The starting design is a nanobody (VHH) of 123 residues, modelled against a bacterial MJ1316 RNA cyclic group end recognition domain-containing protein.

Target sequence: MIPIHELLNRIRWDKTYGDAEFVIGYYDRLEDRVLRVSFRELFFPEENHFSFQLVDANGELHDIPYHRVREVFRNGKLIWHREQSC

Starting design: QVQLVESGGGLVQPGGSLRLSCAASGFIFSDSPFTWVRQAPGKGPEWIATILAGGRTRYDDSTKGRFTISRDNAKNTLYLQMTSLKPEDTALYYCAKLRPIPGSPSLMVVEYRGPGTQVTVSS

Here is the predicted structure of the unmutated complex.
Amino acid sequence: MIPIHELLNRIRWDKTYGDAEFVIGYYDRLEDRVLRVSFRELFFPEENHFSFQLVDANGELHDIPYHRVREVFRNGKLIWHREQSC
Amino acid sequence: QVQLVESGGGLVQPGGSLRLSCAASGFIFSDSPFTWVRQAPGKGPEWIATILAGGRTRYDDSTKGRFTISRDNAKNTLYLQMTSLKPEDTALYYCAKLRPIPGSPSLMVVEYRGPGTQVTVSS
């Protein structure tokens, strides 16, 4: 499996490959489970190459490091995964 | 059909002001939290501010004190008031409607975003 940051960069910058529906499953410590979110629902800040962002209930940014990503789906098909216990 | 349409962008000199508008339709505006995001060419998106359904606001530190997010529920319109504009504020500015992740009361993601309005700060 390629490193997750290489996959996410490919999705972000390769217009042919990225023209699909991607879903990211990441482990969320507050919910203590894997949450699935669409790639286009996330923020990928320029200055932070190893995390993505979403918004918490108080309206503040919540950074999710790439090492918490567990699975990636492309058009509903699992294309990348790793075990939680790492 | 959900629509978010931004307006109010343009060319402005350094130190100038602009007010961006985001007209919304196709959903209950008053129940929805929103965010403003900007993206300069060749860069990733940069979050600016969030406004919750109850009117509570949060700002990124880089624009805090210069930019103000507000909403008018009667007009289904979100605003971003920008002052003391600098060349580094040049970007495409878009609004986004947030939604909670199903089963997660603490987290929200972008549900819909508009096409954006260009702001260019240059002499």

Residues are numbered sequentially along each chain, not by an antibody scheme. Every structure and binding change here is a computational prediction, and none is measured.

The binder's CDR3 makes most of the contacts. Its Ser106, Met108 and Val110 hydrogen-bond backbone to backbone with target Ala57, Val55 and Glu41, respectively. CDR2 lies against target Asn58 to Glu60, while framework residues reach target Phe43, Glu46 and Leu61. Each trial is compared with the reference, the best design so far, which at first is the starting design.

## Trial 1: R58M

Binder Arg58, in CDR2, rests against target Gly59 and Glu60 and forms a salt bridge with the latter. All told, the R58M variant is predicted to bind more weakly and is dropped. It yields no reliable pose, but methionine's lack of charge is a likely cause.

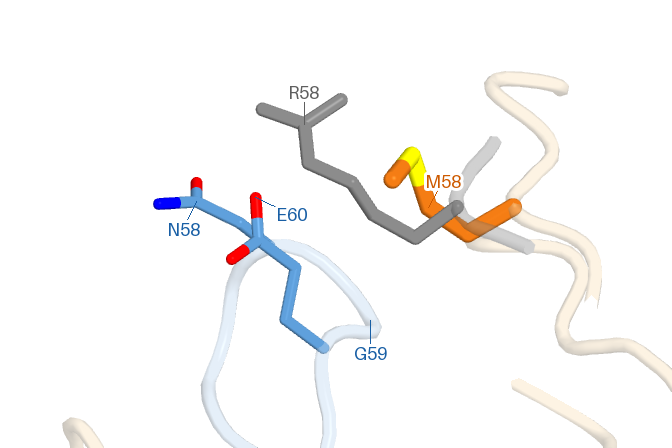
R58M beside target Gly59 and Glu60, with the old side chain gray, the new one orange and target residues blue. Here and below, any dashes link polar atoms that lie close in one sampled model; the discussion ignores those that don't recur across predictions.

## Trial 2: R58H+L98W+I101G

Binder Arg58 pairs with target Glu60, while CDR3's Leu98 and Ile101 touch target Val55 and Val37. For this binder, the combination is predicted to hinder binding, so the reference stands. The new contacts are uncertain; lost charge, added bulk or lost packing could each contribute.

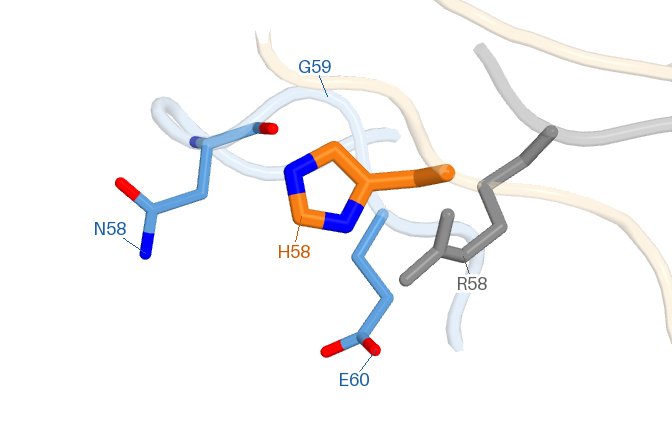
R58H near target Asn58, Gly59 and Glu60.

## Trial 3: L107Y

Binder Leu107, in CDR3, sits against the target's strand residues Leu54, Asp56 and His62. With L107Y, predicted binding is enhanced, and the variant becomes the reference.

Tyrosine keeps those contacts, reaches target Leu35 and Asp28, and hydrogen-bonds to Asp28. A larger ring with a polar tip probably suits this mixed hydrophobic and polar patch. Elsewhere, binder Met108 gains contact with target Ala57, and binder Lys43 loses target Glu46.

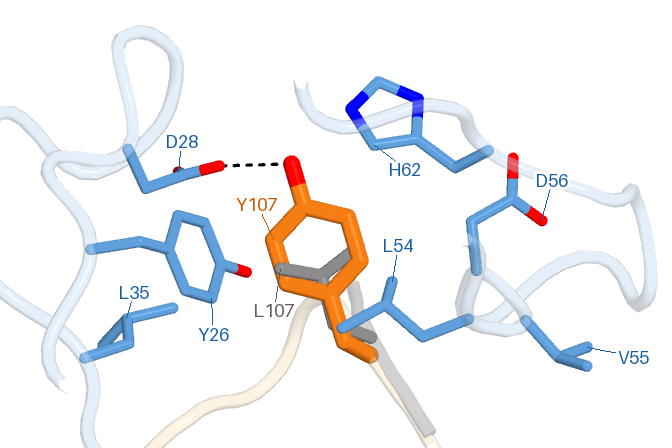
L107Y among target Asp28, Leu35, Leu54, Asp56 and His62.

## Trial 4: R56H

Binder Arg56, in CDR2, only grazes target Asn58. All told, the R56H variant is predicted to bind about as well, and it is not kept. Histidine makes the same marginal contact, suggesting that neither side chain contributes much.

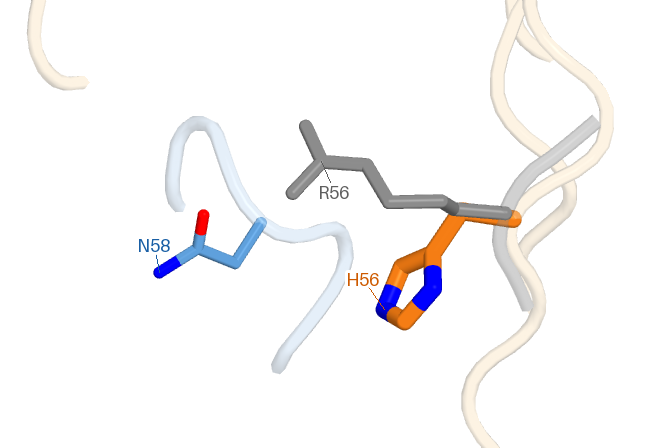
R56H beside target Asn58.

## Trial 5: T50V+L52W+R99W

In CDR2, Thr50 hydrogen-bonds to the backbone of target Gly59, and Leu52 touches target Asn58. CDR3's Arg99 forms a salt bridge with target Glu41. For this binder, the set is predicted to hinder binding severely and is discarded. No dependable pose emerges, but the mutations remove a hydroxyl and a charge while adding bulky rings, and any of these might matter.

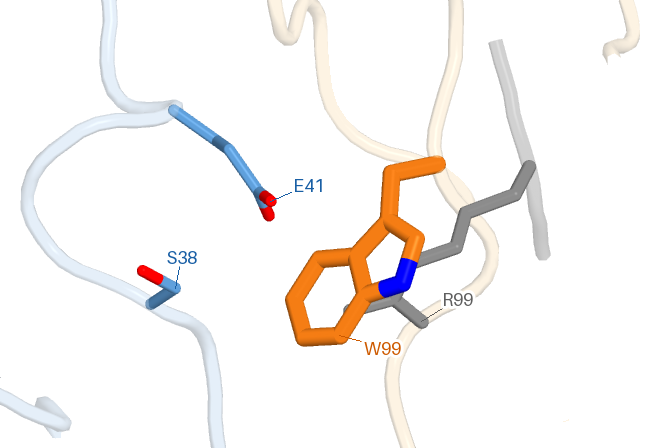
R99W near target Ser38 and Glu41.

## Trial 6: Y107G

Binder Tyr107 spans target Asp28, Leu35, Leu54, Asp56 and His62. With Y107G, predicted binding is greatly diminished, so tyrosine stays. The variant cannot be placed with confidence, but glycine presumably leaves this patch uncovered and may loosen the loop.

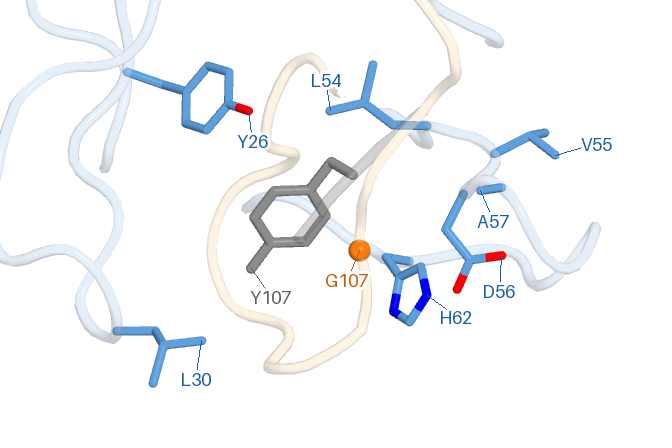
Y107G with target Leu54, Asp56 and His62.

## Trial 7: V109N

Binder Val109, in CDR3, lies against target Glu41 and Leu54. All told, the V109N variant is predicted to bind far more weakly and is dropped. Its geometry is unresolved, though a polar amide is plausibly costly where a compact hydrophobic group sat.

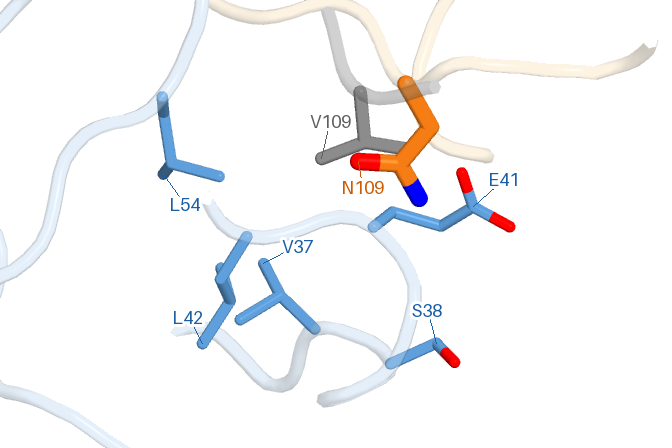
V109N near target Val37, Glu41 and Leu54.

## Trial 8: T50Y+R58H+S104H

Binder Thr50 and Arg58 hold target Gly59 and Glu60, and CDR3's Ser104 hydrogen-bonds to target Glu31. For this binder, the mutations are predicted to hinder binding greatly, and none is kept. Without a trustworthy pose, disruption of CDR2's polar contacts is only a possible explanation.

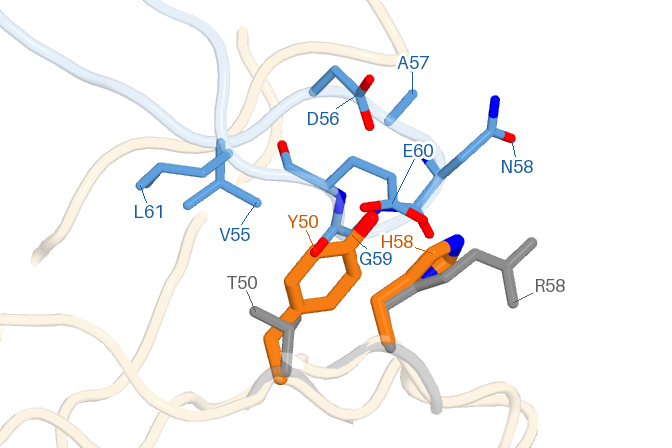
T50Y+R58H laid onto the earlier design's pose, near target Gly59, Glu60 and Leu61.

## Trial 9: R58N+G103Y+V109K

Binder Arg58 pairs with target Glu60, the backbone of CDR3's Gly103 bonds to target Arg33, and binder Val109 touches target Glu41 and Leu54. In this mutant, predicted binding is sharply diminished, leaving the reference unchanged. The new contacts are unknown. Other single mutations at binder positions 58 and 109 also lose ground, so either site could contribute, as could the loss of glycine's flexibility.

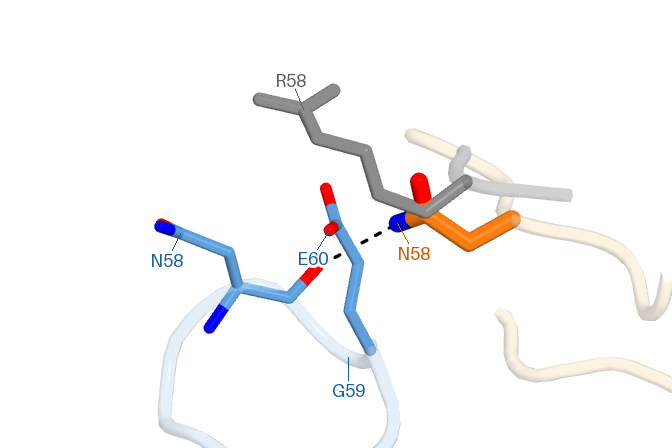
R58N beside target Gly59 and Glu60.

## Trial 10: R56P+S106Y+M108I

Binder Arg56 skims target Asn58. In CDR3, Ser106 hydrogen-bonds to target Glu31 and Ala57, and Met108 lies along target Val55 and Ala57. All told, the variant is predicted to bind much more weakly and is set aside. No pose is convincing, but proline or the branched isoleucine might distort a loop, or tyrosine might crowd its site.

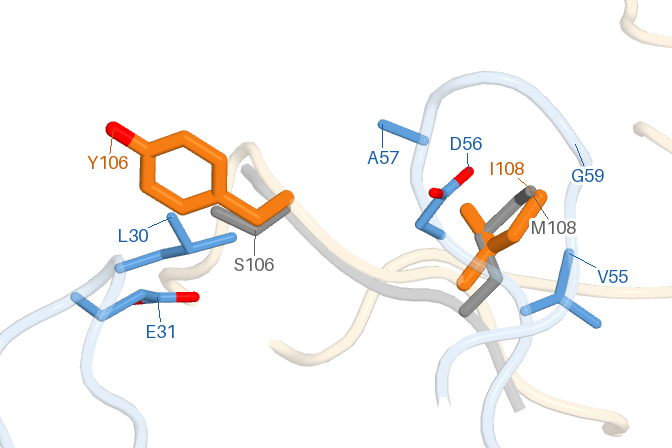
S106Y+M108I near target Glu31, Val55 and Ala57.

## Trial 11: I101V+P105S+S106H

In CDR3, Ile101 touches target Val37, while Pro105 only brushes target Glu31 and Ala57, the hydrogen-bond partners of binder Ser106. For this binder, the combination is predicted to help binding greatly. It joins L107Y in the new reference.

Binder Val101 contacts target Leu35 as well as Val37. Binder Ser105 bonds to target Glu31 through both backbone and side chain, and binder His106 meets target Leu30 while keeping the backbone bond to Ala57. Binder Ser104 gives up its bond to target Glu31, and binder Tyr107 gains target Ile64 but loses Leu35 and its hydrogen bond to Asp28.

The loop may benefit from holding target Glu31 through position 105 while position 106 covers more surface. The trial does not separate the mutations' contributions.

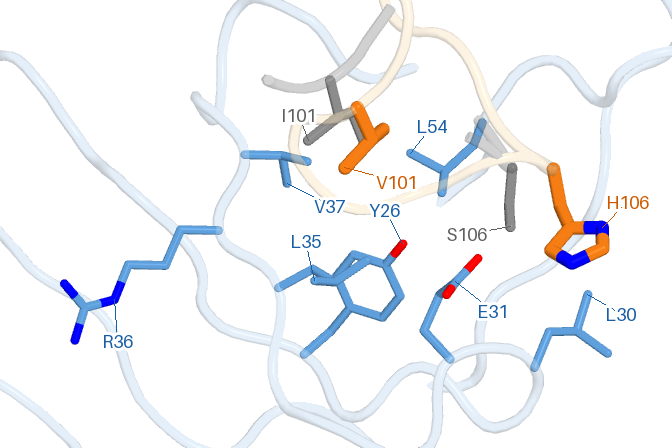
S106H+I101V with target Leu30, Glu31, Leu35 and Val37.

## Trial 12: R56L+V101T+G103P

Binder Arg56 is peripheral, binder Val101 touches target Leu35 and Val37, and binder Gly103 makes a backbone bond to target Arg33. In this mutant, predicted binding is greatly diminished, and the reference holds. The structure is too uncertain to read, but threonine adds polarity at a hydrophobic contact and proline may restrict the loop.

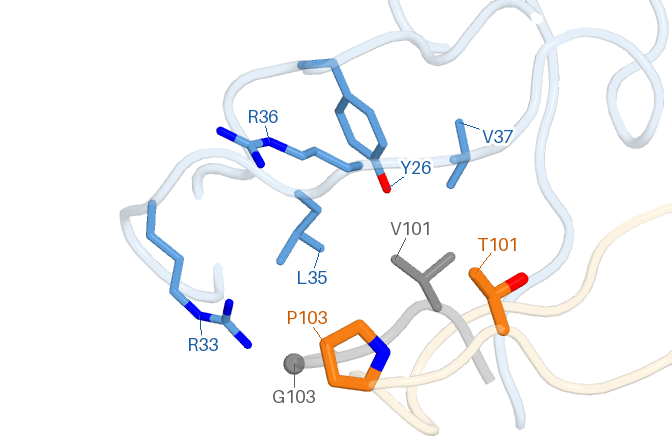
V101T+G103P near target Arg33, Leu35 and Val37.

## Trial 13: S104D

Binder Ser104 now makes only glancing contact with target Asp28, Glu31 and Leu35. All told, the S104D variant is predicted to bind far more weakly and is dropped.

Aspartate touches target Leu35 but brings a negative charge close to Asp28 and Glu31, and binder Ser105 loses its bonds to that glutamate. Repulsion is the likely cause: even a lightly engaged position has to suit the charges around it.

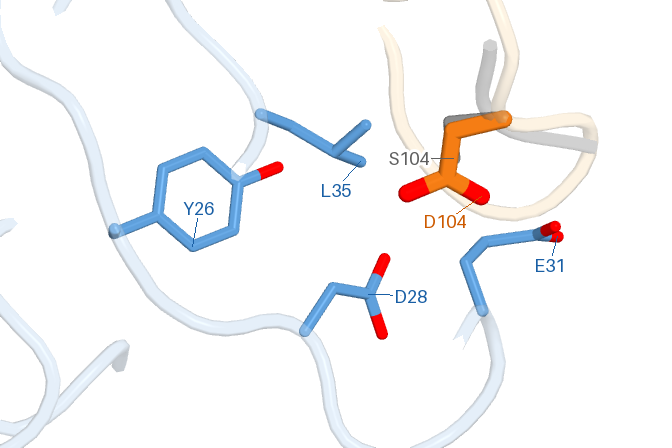
S104D among target Asp28, Glu31 and Leu35.

## Trial 14: H106L

Binder His106 rests on target Leu30 and shares a backbone bond with target Ala57. For this binder, H106L is predicted to hinder binding severely, so histidine stays.

Leucine keeps both contacts and also touches target Glu31, which loses its bond to the binder's Ser105 side chain and gains one to binder Ser104. Binder Val101 loses target Leu35, and binder Tyr107 trades target Ile64 for Leu35 and a bond to Asp28. A nonpolar group beside the glutamate may be unfavorable, but these mixed changes do not clearly explain so large a loss.

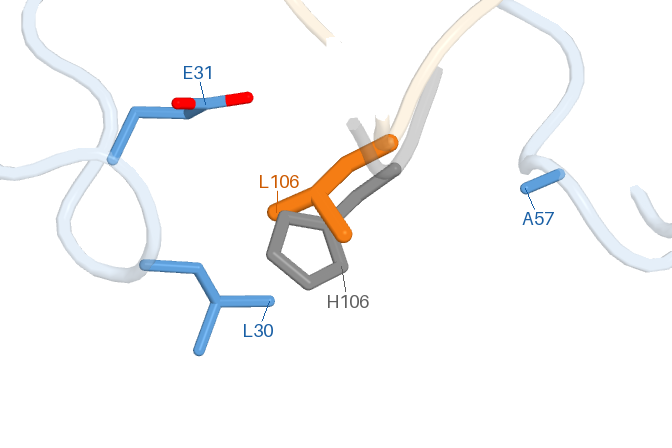
H106L with target Leu30, Glu31 and Ala57.

## Trial 15: L52V+Y107I+V110L

Binder Leu52 touches target Asn58, binder Tyr107 covers the patch around target Leu54 and His62, and binder Val110 meets target Glu41 and Phe43. In this mutant, predicted binding is much diminished, and none of the mutations is kept.

Binder Val52 scarcely reaches the target, Ile107 retains only target Leu54, and binder Leu110 keeps target Phe43 but loses Glu41, backbone bond included. Contact thins at every mutated site, so the cost may be shared.

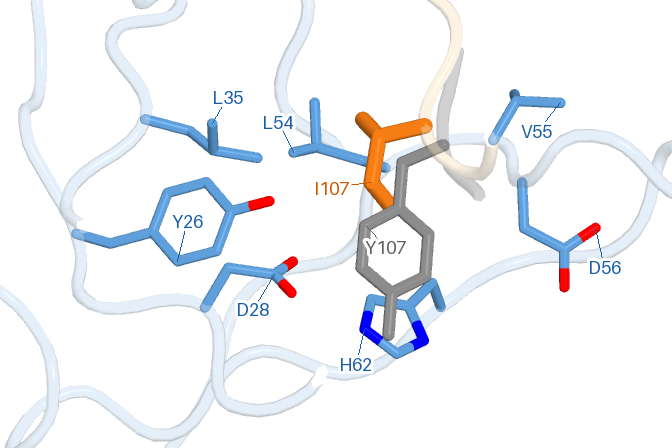
Y107I near target Asp28, Leu54, Asp56 and His62.

## Trial 16: M108N

Binder Met108 lies against target Val55, with their backbones hydrogen-bonded. All told, the M108N variant is predicted to bind more weakly and is dropped. Asparagine keeps these contacts and adds a hydrogen bond to the same residue's backbone. That bond may not repay the cost of removing water from an amide beside a hydrophobic side chain.

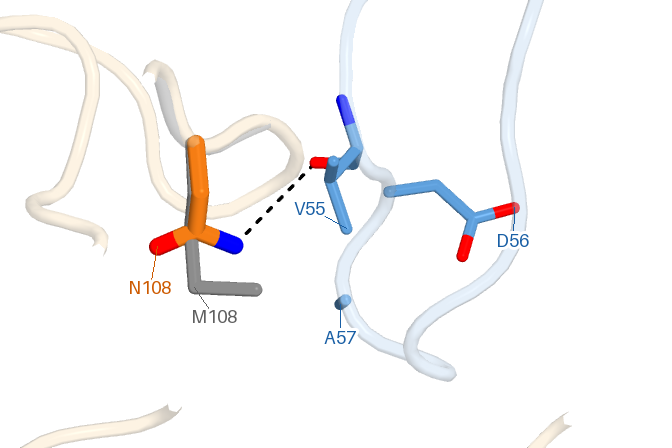
M108N beside target Val55, Asp56 and Ala57.

## Trial 17: Y107L

Binder Tyr107 contacts target Asp28, Leu30, Leu54, Asp56, His62 and Ile64, and hydrogen-bonds to His62. For this binder, returning to leucine is predicted to hinder binding, so tyrosine stays.

Leucine reaches only target Leu54, Asp56 and His62. The backbone bonds from binder Gly44 to target Glu46 and from binder Val110 to target Glu41 also disappear. As in trial 3, tyrosine's greater reach is its likely advantage.

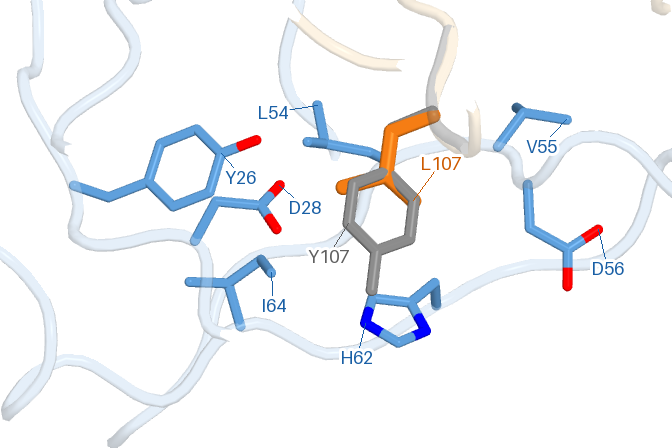
Y107L among target Asp28, Leu54, Asp56, His62 and Ile64.

## The best design and what the target favors

The best design comes from trial 11 and carries I101V+P105S+S106H+L107Y. It is predicted to bind far more strongly than the start, with moderate confidence in the modelled interface.

Final design: QVQLVESGGGLVQPGGSLRLSCAASGFIFSDSPFTWVRQAPGKGPEWIATILAGGRTRYDDSTKGRFTISRDNAKNTLYLQMTSLKPEDTALYYCAKLRPVPGSSHYMVVEYRGPGTQVTVSS

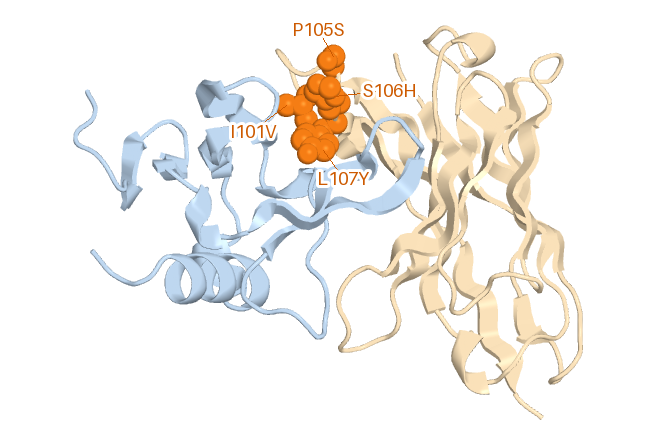
The whole final complex, with the target pale blue, the binder pale orange and the side chains that differ from the start as orange spheres.

The predictions favor a CDR3 that keeps its backbone bonds to target Glu41, Val55 and Ala57 and places tyrosine at binder position 107, over target Leu54 and His62. Next to it, hydrophobic Met108 and Val109 in the binder each fare better than asparagine. Binder Val101, Ser105 and His106 are favored as a group, along target Leu30, Glu31, Leu35 and Val37, with histidine strongly preferred to leucine at 106.

In CDR2, the predictions favor Arg58 opposite target Glu60, while binder position 56 tolerates histidine. Binder Thr50, Arg99, Gly103 and Val110 hold their polar contacts in the final design and seem worth keeping, although none is tested alone.

The changes to avoid, on these predictions, are a negative charge at binder position 104 near target Asp28 and Glu31, a smaller side chain at binder position 107, polar amides at 108 or 109, and loss of the positive charge at 58.